Changing a nanobody against an Emcibacter gene transfer agent family protein

Target sequence: MRGREVRLTLDGRERLCVPSFRAIIEIEERLGGLVGLASRAADGDIGLREVSVILWATMDERPVFEDLGQMVLSAGLVNVMAAVRDLLAICLTGGGEPVLPGKS

Starting nanobody, numbered sequentially rather than by an antibody scheme: QVQLQESGGGLVQAGGSLRLSCAASGSSFSFYQFDWDRQAPGKQRELVATILSNGRTKYADSVKGRFTISRDNAKNTVYLQMNSLKPEDTAVYYCNAKDEADLSGSKSYWGQGTQVTVSS

Co-folded model of the target and the binder:
Amino acid sequence: MRGREVRLTLDGRERLCVPSFRAIIEIEERLGGLVGLASRAADGDIGLREVSVILWATMDERPVFEDLGQMVLSAGLVNVMAAVRDLLAICLTGGGEPVLPGKS
Amino acid sequence: QVQLQESGGGLVQAGGSLRLSCAASGSSFSFYQFDWDRQAPGKQRELVATILSNGRTKYADSVKGRFTISRDNAKNTVYLQMNSLKPEDTAVYYCNAKDEADLSGSKSYWGQGTQVTVSS
């Protein structure tokens, strides 16, 4: 139901991330094409910079980039990775809906 | 790529006010930090004011309380309100845009500058 947004806790506050068209363009401008980025994320080939850019560009109430990076460090990169993969999956599937067998 | 165009400079008497504008082209405005810098003849360029993407501001000590930086994300424009101008404020004022995600600072974009002259 909430397939077009992802929530996570950073600095003790719930943060809302929405991969809007604008956010996706800003991600690609900085990190390269979305499909390639999602492939690298699935292989564990993304680090703090990529994670921070993805969260920052999609965040509803966007902090200054360096502050977001510190929040990610404080939360632990491993602990935010699920949210990042969810965001990329939404970008690739258009909302995280299951494959549509009923469409056939 | 962002392109910047400053305006609002001119000649003003000491104690007067001016408002500088920096019009930015491009769709990434809300992701950028902006600076106003100035350079007087024979001097090095100095940072005057900074506005971050979230609206947080910083000022050089020499202008605190007299200058106010602001931004309008809907108009893609940054402003510098300059009050209580002094002859030592005479300089070319430059707008600078930096991508906040570029922590190295190697990618920045500069306008052509606008002349501010404060007469005694």

All structures and binding outcomes here are computed predictions, not measurements.

Problem 1. Does changing the binder's Phe31 to Met and Ala101 to Pro push affinity up or down?

Solution. Far down, by prediction, so the starting nanobody remains the working design. Its Phe31, in the CDR1 loop, lies against target Glu26, Trp56, Ala57 and Arg62, while its Ala101, in CDR3, meets target Trp56 and Phe65. The variant cannot be placed reliably on the target, so neither change can be singled out.

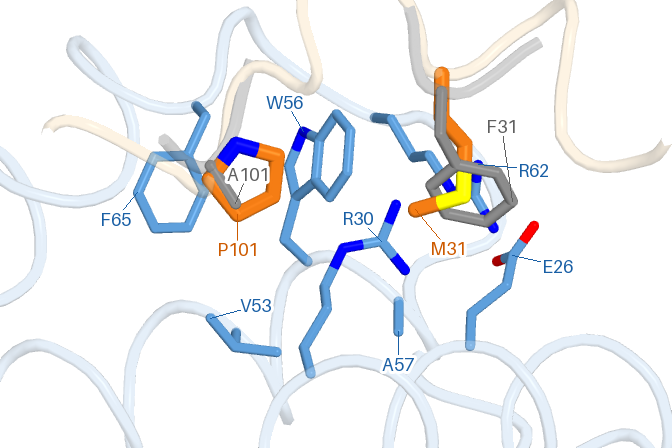
Phe31 to Met and Ala101 to Pro near target Trp56 and Phe65, with old side chains gray, new ones orange and target residues blue. Only one of the repeated predictions is pictured each time, with dashes for its possible hydrogen bonds; the text counts only contacts that most of the models share.

Problem 2. Is complex formation favoured or disfavoured by changing Asn54 to Ile and Asp99 to Gly?

Solution. Strongly disfavoured, the model says. Binder Asn54, in CDR2, touches target Val64, and binder Asp99, in CDR3, forms a salt bridge with target Arg30. Glycine removes that charge and may loosen the loop, but there is no dependable structure to check this against.

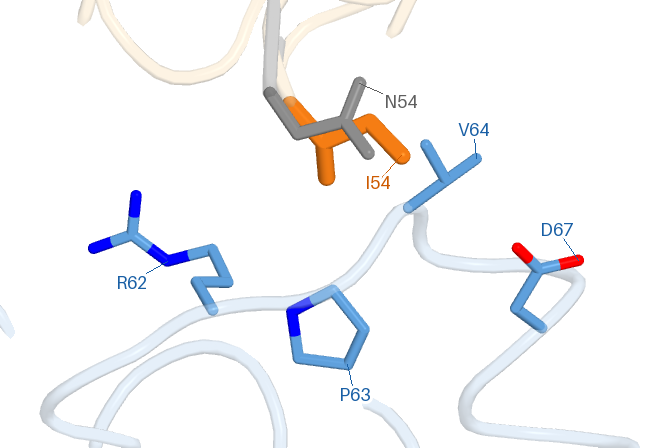
Asn54 to Ile, overlaid on the earlier pose near target Pro63 and Val64.

Problem 3. Do Tyr32 to Trp, Asp99 to Trp and Ala101 to Pro leave binding unchanged?

Solution. No, predicted binding goes up, and all three enter the working design. Binder Trp99 trades the salt bridge for a hydrogen bond to target Glu26 and packing against target Arg30 and Val53. Its broad ring plausibly suits both valine and the hydrocarbon stretch of arginine. Binder Pro101 still meets target Trp56 and Phe65 and may stiffen CDR3, while position 32 in CDR1 only grazes target Arg30, as before.

Elsewhere, binder Ser30, Phe31 and Ser53 gain contacts with target Arg62, Ala23 and Trp56 respectively. Binder Asn54 leaves target Val64, and binder Glu100 loses its hydrogen bond to the backbone of target Phe65. The credit belongs to the changes as a set.

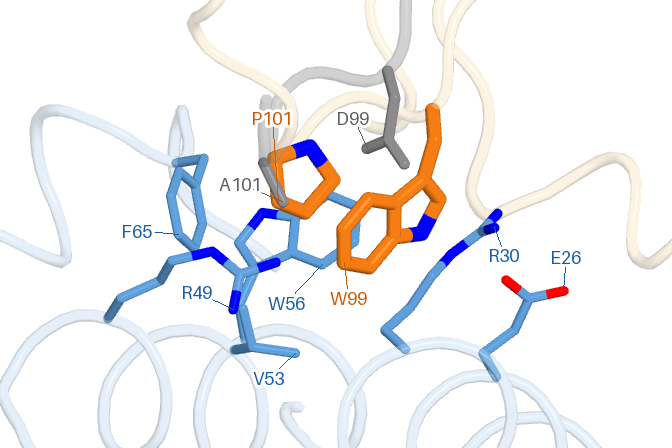
Ala101 to Pro and Asp99 to Trp near target Glu26, Arg30, Val53 and Trp56.

Problem 4. Give me a call on Phe31 to Leu with Leu103 to Tyr: keep, cut or indifferent?

Solution. Cut; predicted binding worsens sharply, with no credible placement. Binder Phe31 now also reaches target Arg22, and binder Leu103, in CDR3, rests on target Phe65. Either replacement could upset the fit despite remaining largely hydrophobic.

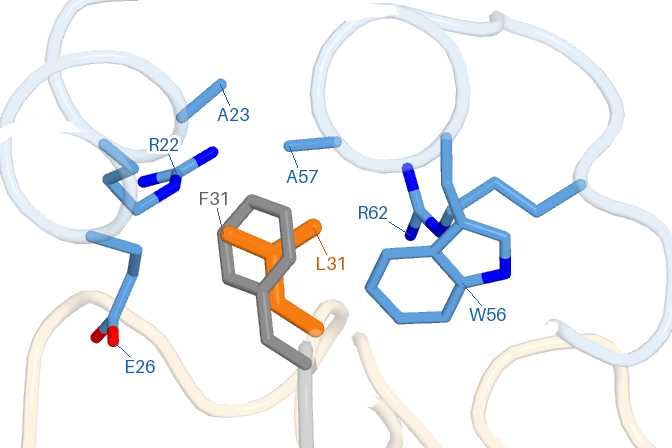
Phe31 to Leu near target Glu26, Trp56 and Ala57.

Problem 5. Can you tell me whether Ser30 to Trp, Trp99 to Asp and Pro101 to Gly damage the interface?

Solution. Yes, binding is expected to suffer badly, and the variant's position is uncertain. Binder Ser30, in CDR1, bonds to target Arg62 through its backbone, which another residue could also offer. Likelier costs are the rings lost at binder positions 99 and 101, which cover target Arg30, Val53, Trp56 and Phe65.

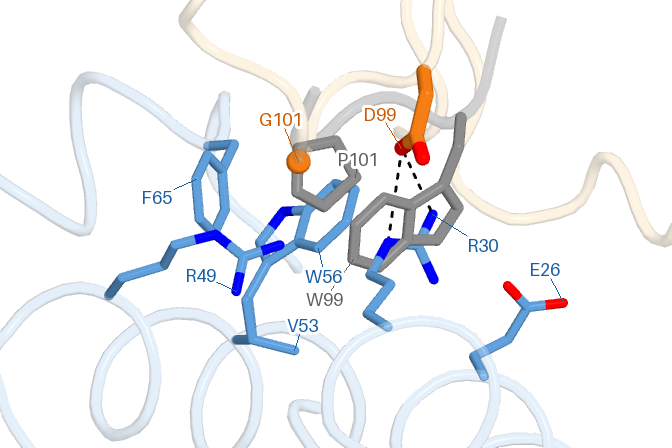
Trp99 to Asp and Pro101 to Gly near target Arg30, Trp56 and Phe65.

Problem 6. Is a version with Ser30 to Trp, Trp99 to Asp and Pro101 to Val a better binder than the working design?

Solution. No, it is predicted to be poorer. Binder Trp30 lies on target Arg22 and Glu26, binder Asp99 regains its salt bridge, and binder Val101 touches target Arg30, Trp56 and Phe65. Packing by binder Leu52 and Ser53 is lost. Only position 101 differs from step 5, and the drop is milder, suggesting that valine supplies packing or restraint that glycine lacks.

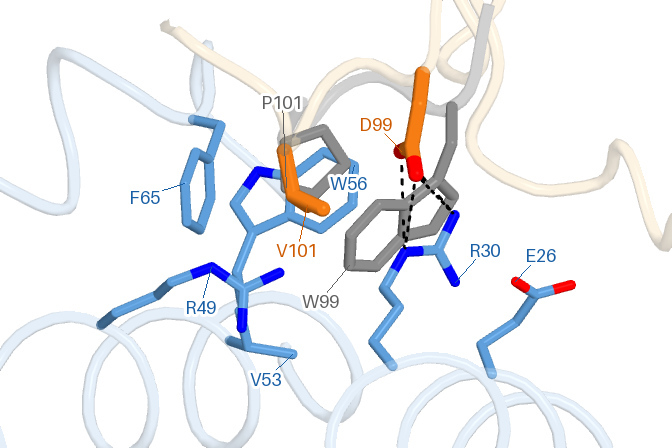
Pro101 to Val and Trp99 to Asp near target Arg30, Trp56 and Phe65.

Problem 7. In your opinion, do Ser30 to Trp and Ser104 to Asp push affinity up or down?

Solution. Up, by prediction, and both join the working design. Binder position 30 exchanges its backbone bond to target Arg62 for packing against target Arg22, and aromatic rings often pair well with arginine. Binder Leu103 gains target Glu66, while binder Leu52 and Ser53 ease off target Val64 and Trp56. Position 104, in CDR3, makes no lasting contact before or after, but this step does not separate its effect from that of the tryptophan.

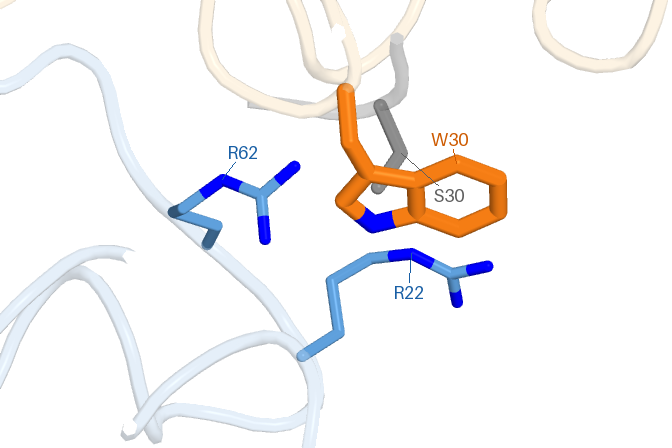
Ser30 to Trp near target Arg22 and Arg62.

Problem 8. Is complex formation favoured or disfavoured by Trp32 to Tyr, Trp99 to Asp and Pro101 to Ala?

Solution. Heavily disfavoured in the model. Undoing step 3 restores the salt bridge to target Arg30, but binder position 99 loses target Val53 and Glu26. Binder Ala101 keeps target Phe65 without target Trp56, and binder Tyr32 has no steady partner where tryptophan brushed the surface. The charge pair apparently cannot repay the lost packing.

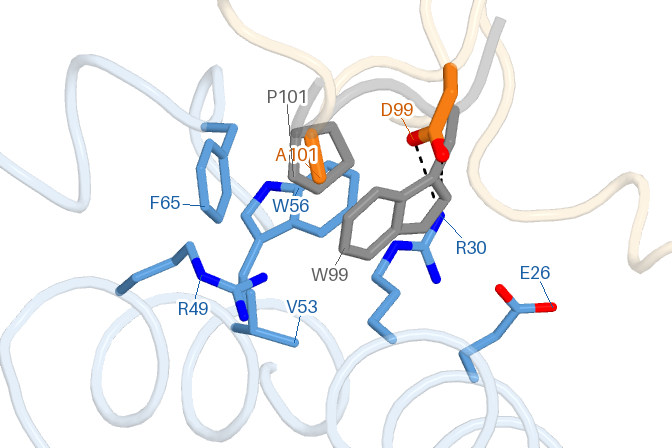
Pro101 to Ala and Trp99 to Asp near target Arg30, Val53 and Trp56.

Problem 9. Do Trp99 to Asp and Pro101 to Leu leave binding unchanged?

Solution. No, computed binding falls a long way. Binder Asp99 pairs with target Arg30, and binder Leu101 reaches target Arg30, Trp56 and Phe65, yet CDR2 loses contacts with target Arg62 and Val64. Glycine, alanine, valine and leucine at 101 have all accompanied Asp99 in a loss. That suggests Trp99 matters, although each variant also lacks the proline.

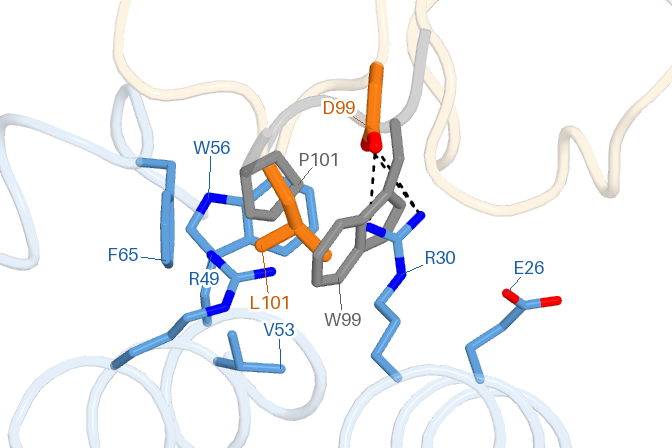
Pro101 to Leu and Trp99 to Asp near target Arg30, Trp56 and Phe65.

Problem 10. What is your call on Arg56 to Ala with Asp102 to Thr: keep, cut or indifferent?

Solution. Cut; modelled binding is much worse, and no trustworthy complex emerges. Binder Arg56, in CDR2, leans on target Val64, which alanine may be too short to reach. Binder Asp102, in CDR3, has no stable target contact, so any effect there may be indirect.

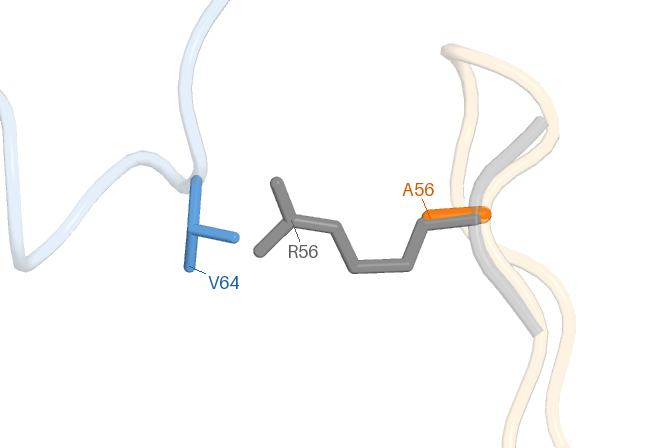
Arg56 to Ala, overlaid on the earlier pose near target Val64.

Problem 11. Would Trp30 to Glu and Pro101 to Phe damage the interface?

Solution. Yes, predicted binding suffers severely. Glutamate could in principle pair with target Arg22, but it removes the ring resting there. Phenylalanine may crowd the space proline occupies beside target Trp56 and Phe65. Without a reliable structure, both ideas remain inferences.

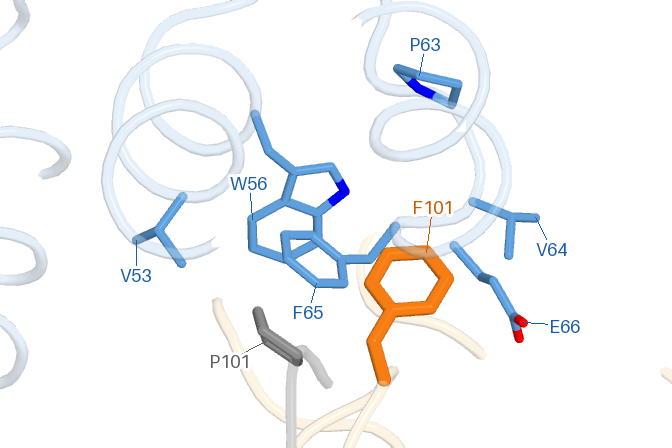
Pro101 to Phe, overlaid on the earlier pose near target Trp56 and Phe65.

Problem 12. Please help me check this: do Phe31 to Ile, Pro101 to Met and Asp102 to Glu make a better binder than the working design?

Solution. No, a far poorer one by prediction, with no settled placement. Binder Phe31 and Pro101 both touch target Trp56. Isoleucine branches close to the backbone and methionine lacks proline's rigidity, so the pair may disturb that shared patch. The change at 102 keeps the charge at a position with no steady contact.

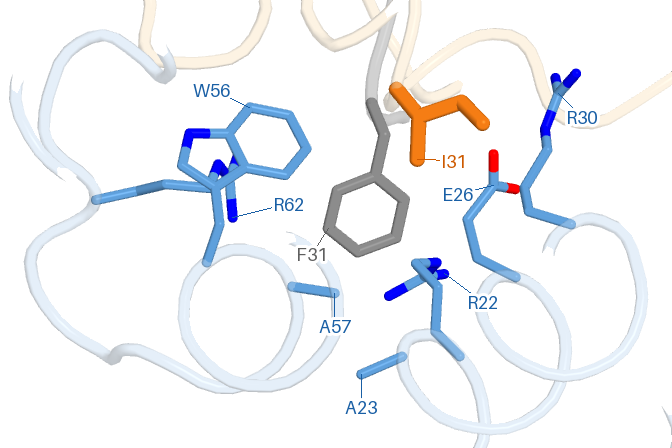
Phe31 to Ile, overlaid on the earlier pose near target Glu26 and Trp56.

Problem 13. Do Phe31 to Tyr and Ser53 to Trp move affinity up or down?

Solution. Steeply down, the model suggests, and it cannot position the variant with confidence. Binder Ser53, in CDR2, hydrogen-bonds to target Arg62, and tryptophan may be too bulky there. Tyrosine adds a hydroxyl that could be hard to bury near target Trp56 and Ala57.

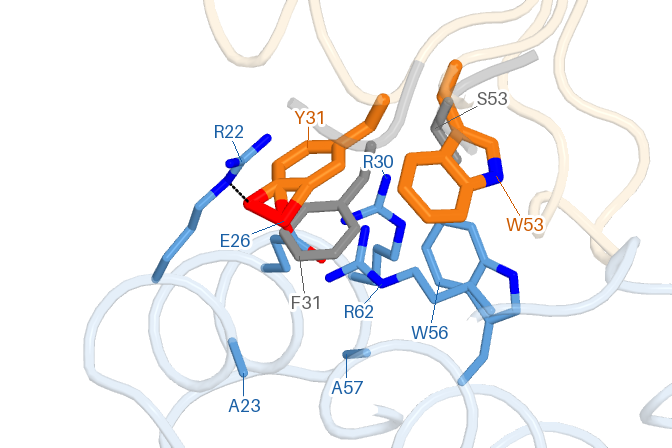
Phe31 to Tyr and Ser53 to Trp near target Trp56, Ala57 and Arg62.

Problem 14. Is complex formation favoured or disfavoured by Ser53 to Phe, Arg56 to Thr and Pro101 to Phe?

Solution. Strongly disfavoured, by prediction. The changes remove the hydroxyl that bonds to target Arg62, shorten the side chain on target Val64, and put a large ring where proline meets target Trp56 and Phe65. With no clear bound arrangement, the cost cannot be divided among them.

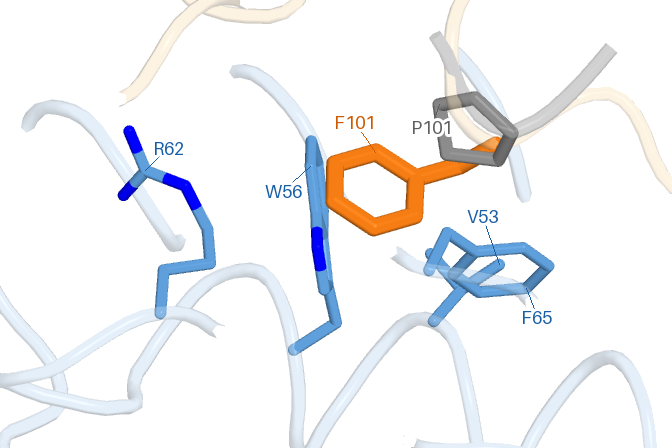
Pro101 to Phe, overlaid on the earlier pose near target Val53, Trp56 and Phe65.

Problem 15. Do Phe31 to Thr, Ser53 to Arg and Pro101 to Leu leave binding unchanged?

Solution. No, expected binding drops greatly, and the new contacts are uncertain. Threonine offers target Trp56 and Ala57 less hydrophobic surface, arginine may repel target Arg62 where serine bonds to it, and leucine gives up proline's restraint on the loop.

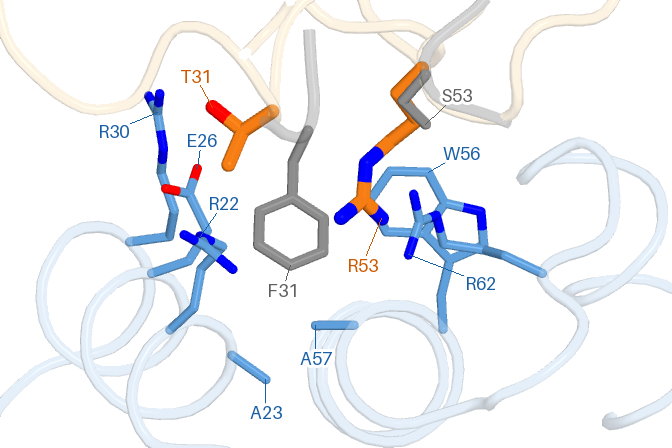
Phe31 to Thr and Ser53 to Arg near target Trp56, Ala57 and Arg62.

Problem 16. Give me a call on Ser53 to Phe with Arg56 to Asn: keep, cut or indifferent?

Solution. Cut; predicted binding is far weaker, with no convincing complex. Both changes fall in CDR2, replacing residues that touch target Arg62 and Val64. Altering this loop alone is enough for a large loss, which suggests that its modest contacts or its shape matter.

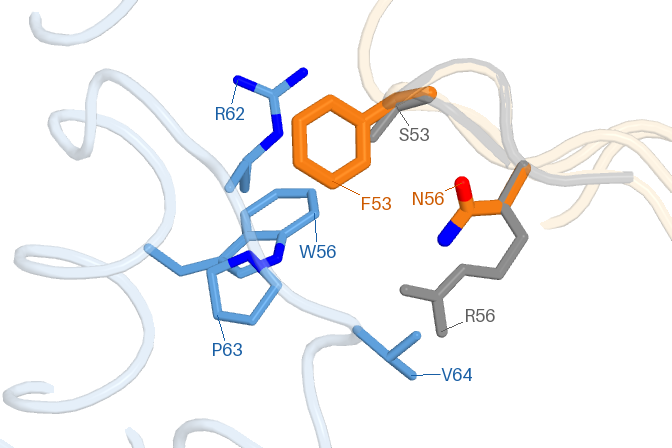
Ser53 to Phe and Arg56 to Asn, overlaid on the earlier pose near target Arg62 and Val64.

Problem 17. Is the version with Phe31 to Met and Leu52 to Ala a better binder than the working design?

Solution. Yes, it is predicted to be better, and both changes are kept. Binder Met31 holds target Glu26, Trp56 and Ala57 but gives up target Arg22, Ala23 and Arg62. Neighbouring binder Trp30 gains target Ala23 and bonds through its backbone to target Arg62, so flexible methionine may let CDR1 settle differently. Binder Ser28 replaces Trp99 in hydrogen-bonding to target Glu26, and binder Leu103 leaves target Glu66.

Binder position 52, in CDR2, only skims target Val64 with either side chain, though alanine may help indirectly. Met31 and Pro101 fare badly together in step 1, so their value seems to depend on the surrounding residues.

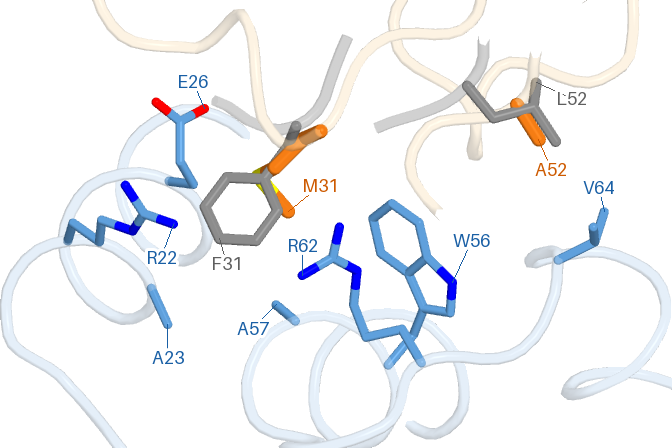
Phe31 to Met and Leu52 to Ala near target Glu26, Trp56, Ala57 and Val64.

The best design combines steps 3, 7 and 17 and is predicted to bind far better than the start, in a confidently modelled complex: QVQLQESGGGLVQAGGSLRLSCAASGSSFWMWQFDWDRQAPGKQRELVATIASNGRTKYADSVKGRFTISRDNAKNTVYLQMNSLKPEDTAVYYCNAKWEPDLDGSKSYWGQGTQVTVSS

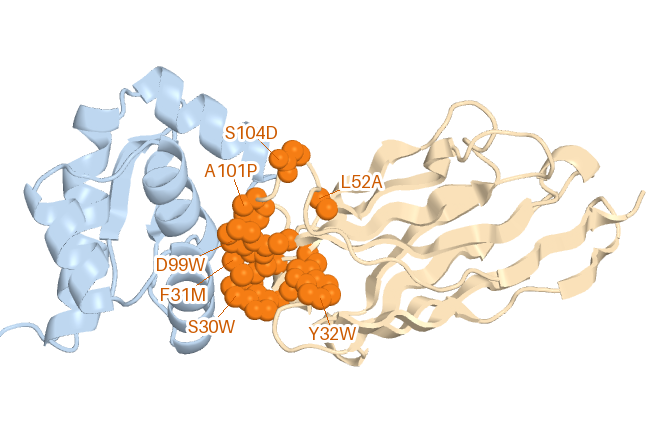
The final complex, with the target pale blue, the binder pale orange and side chains that differ from the start as orange spheres.

The predictions favour a binder that covers target Trp56 and Phe65 with hydrophobic side chains and lays aromatic rings against nearby arginines. In CDR1, that means Trp30 on target Arg22, Ala23 and Arg62, and a flexible Met31 on target Glu26, Trp56 and Ala57. In CDR3, it means Trp99 on target Arg30 and Val53, compact Pro101 on target Val53, Trp56 and Phe65, and Leu103 on target Phe65.

Polar residues complete the modelled interface. Binder Ser28 bonds to target Glu26, binder Ser53 and Asn54 to target Arg62, and binder Glu100 to the backbone of target Phe65. The long binder Arg56 rests on target Val64 and pairs with target Asp67.

The predictions argue against returning binder position 99 to aspartate, replacing Pro101, enlarging Ser53, shortening Arg56, or putting branched or hydroxyl-bearing residues at 31. All of these come from combined changes, so they are cautions about combinations more than rules for single positions.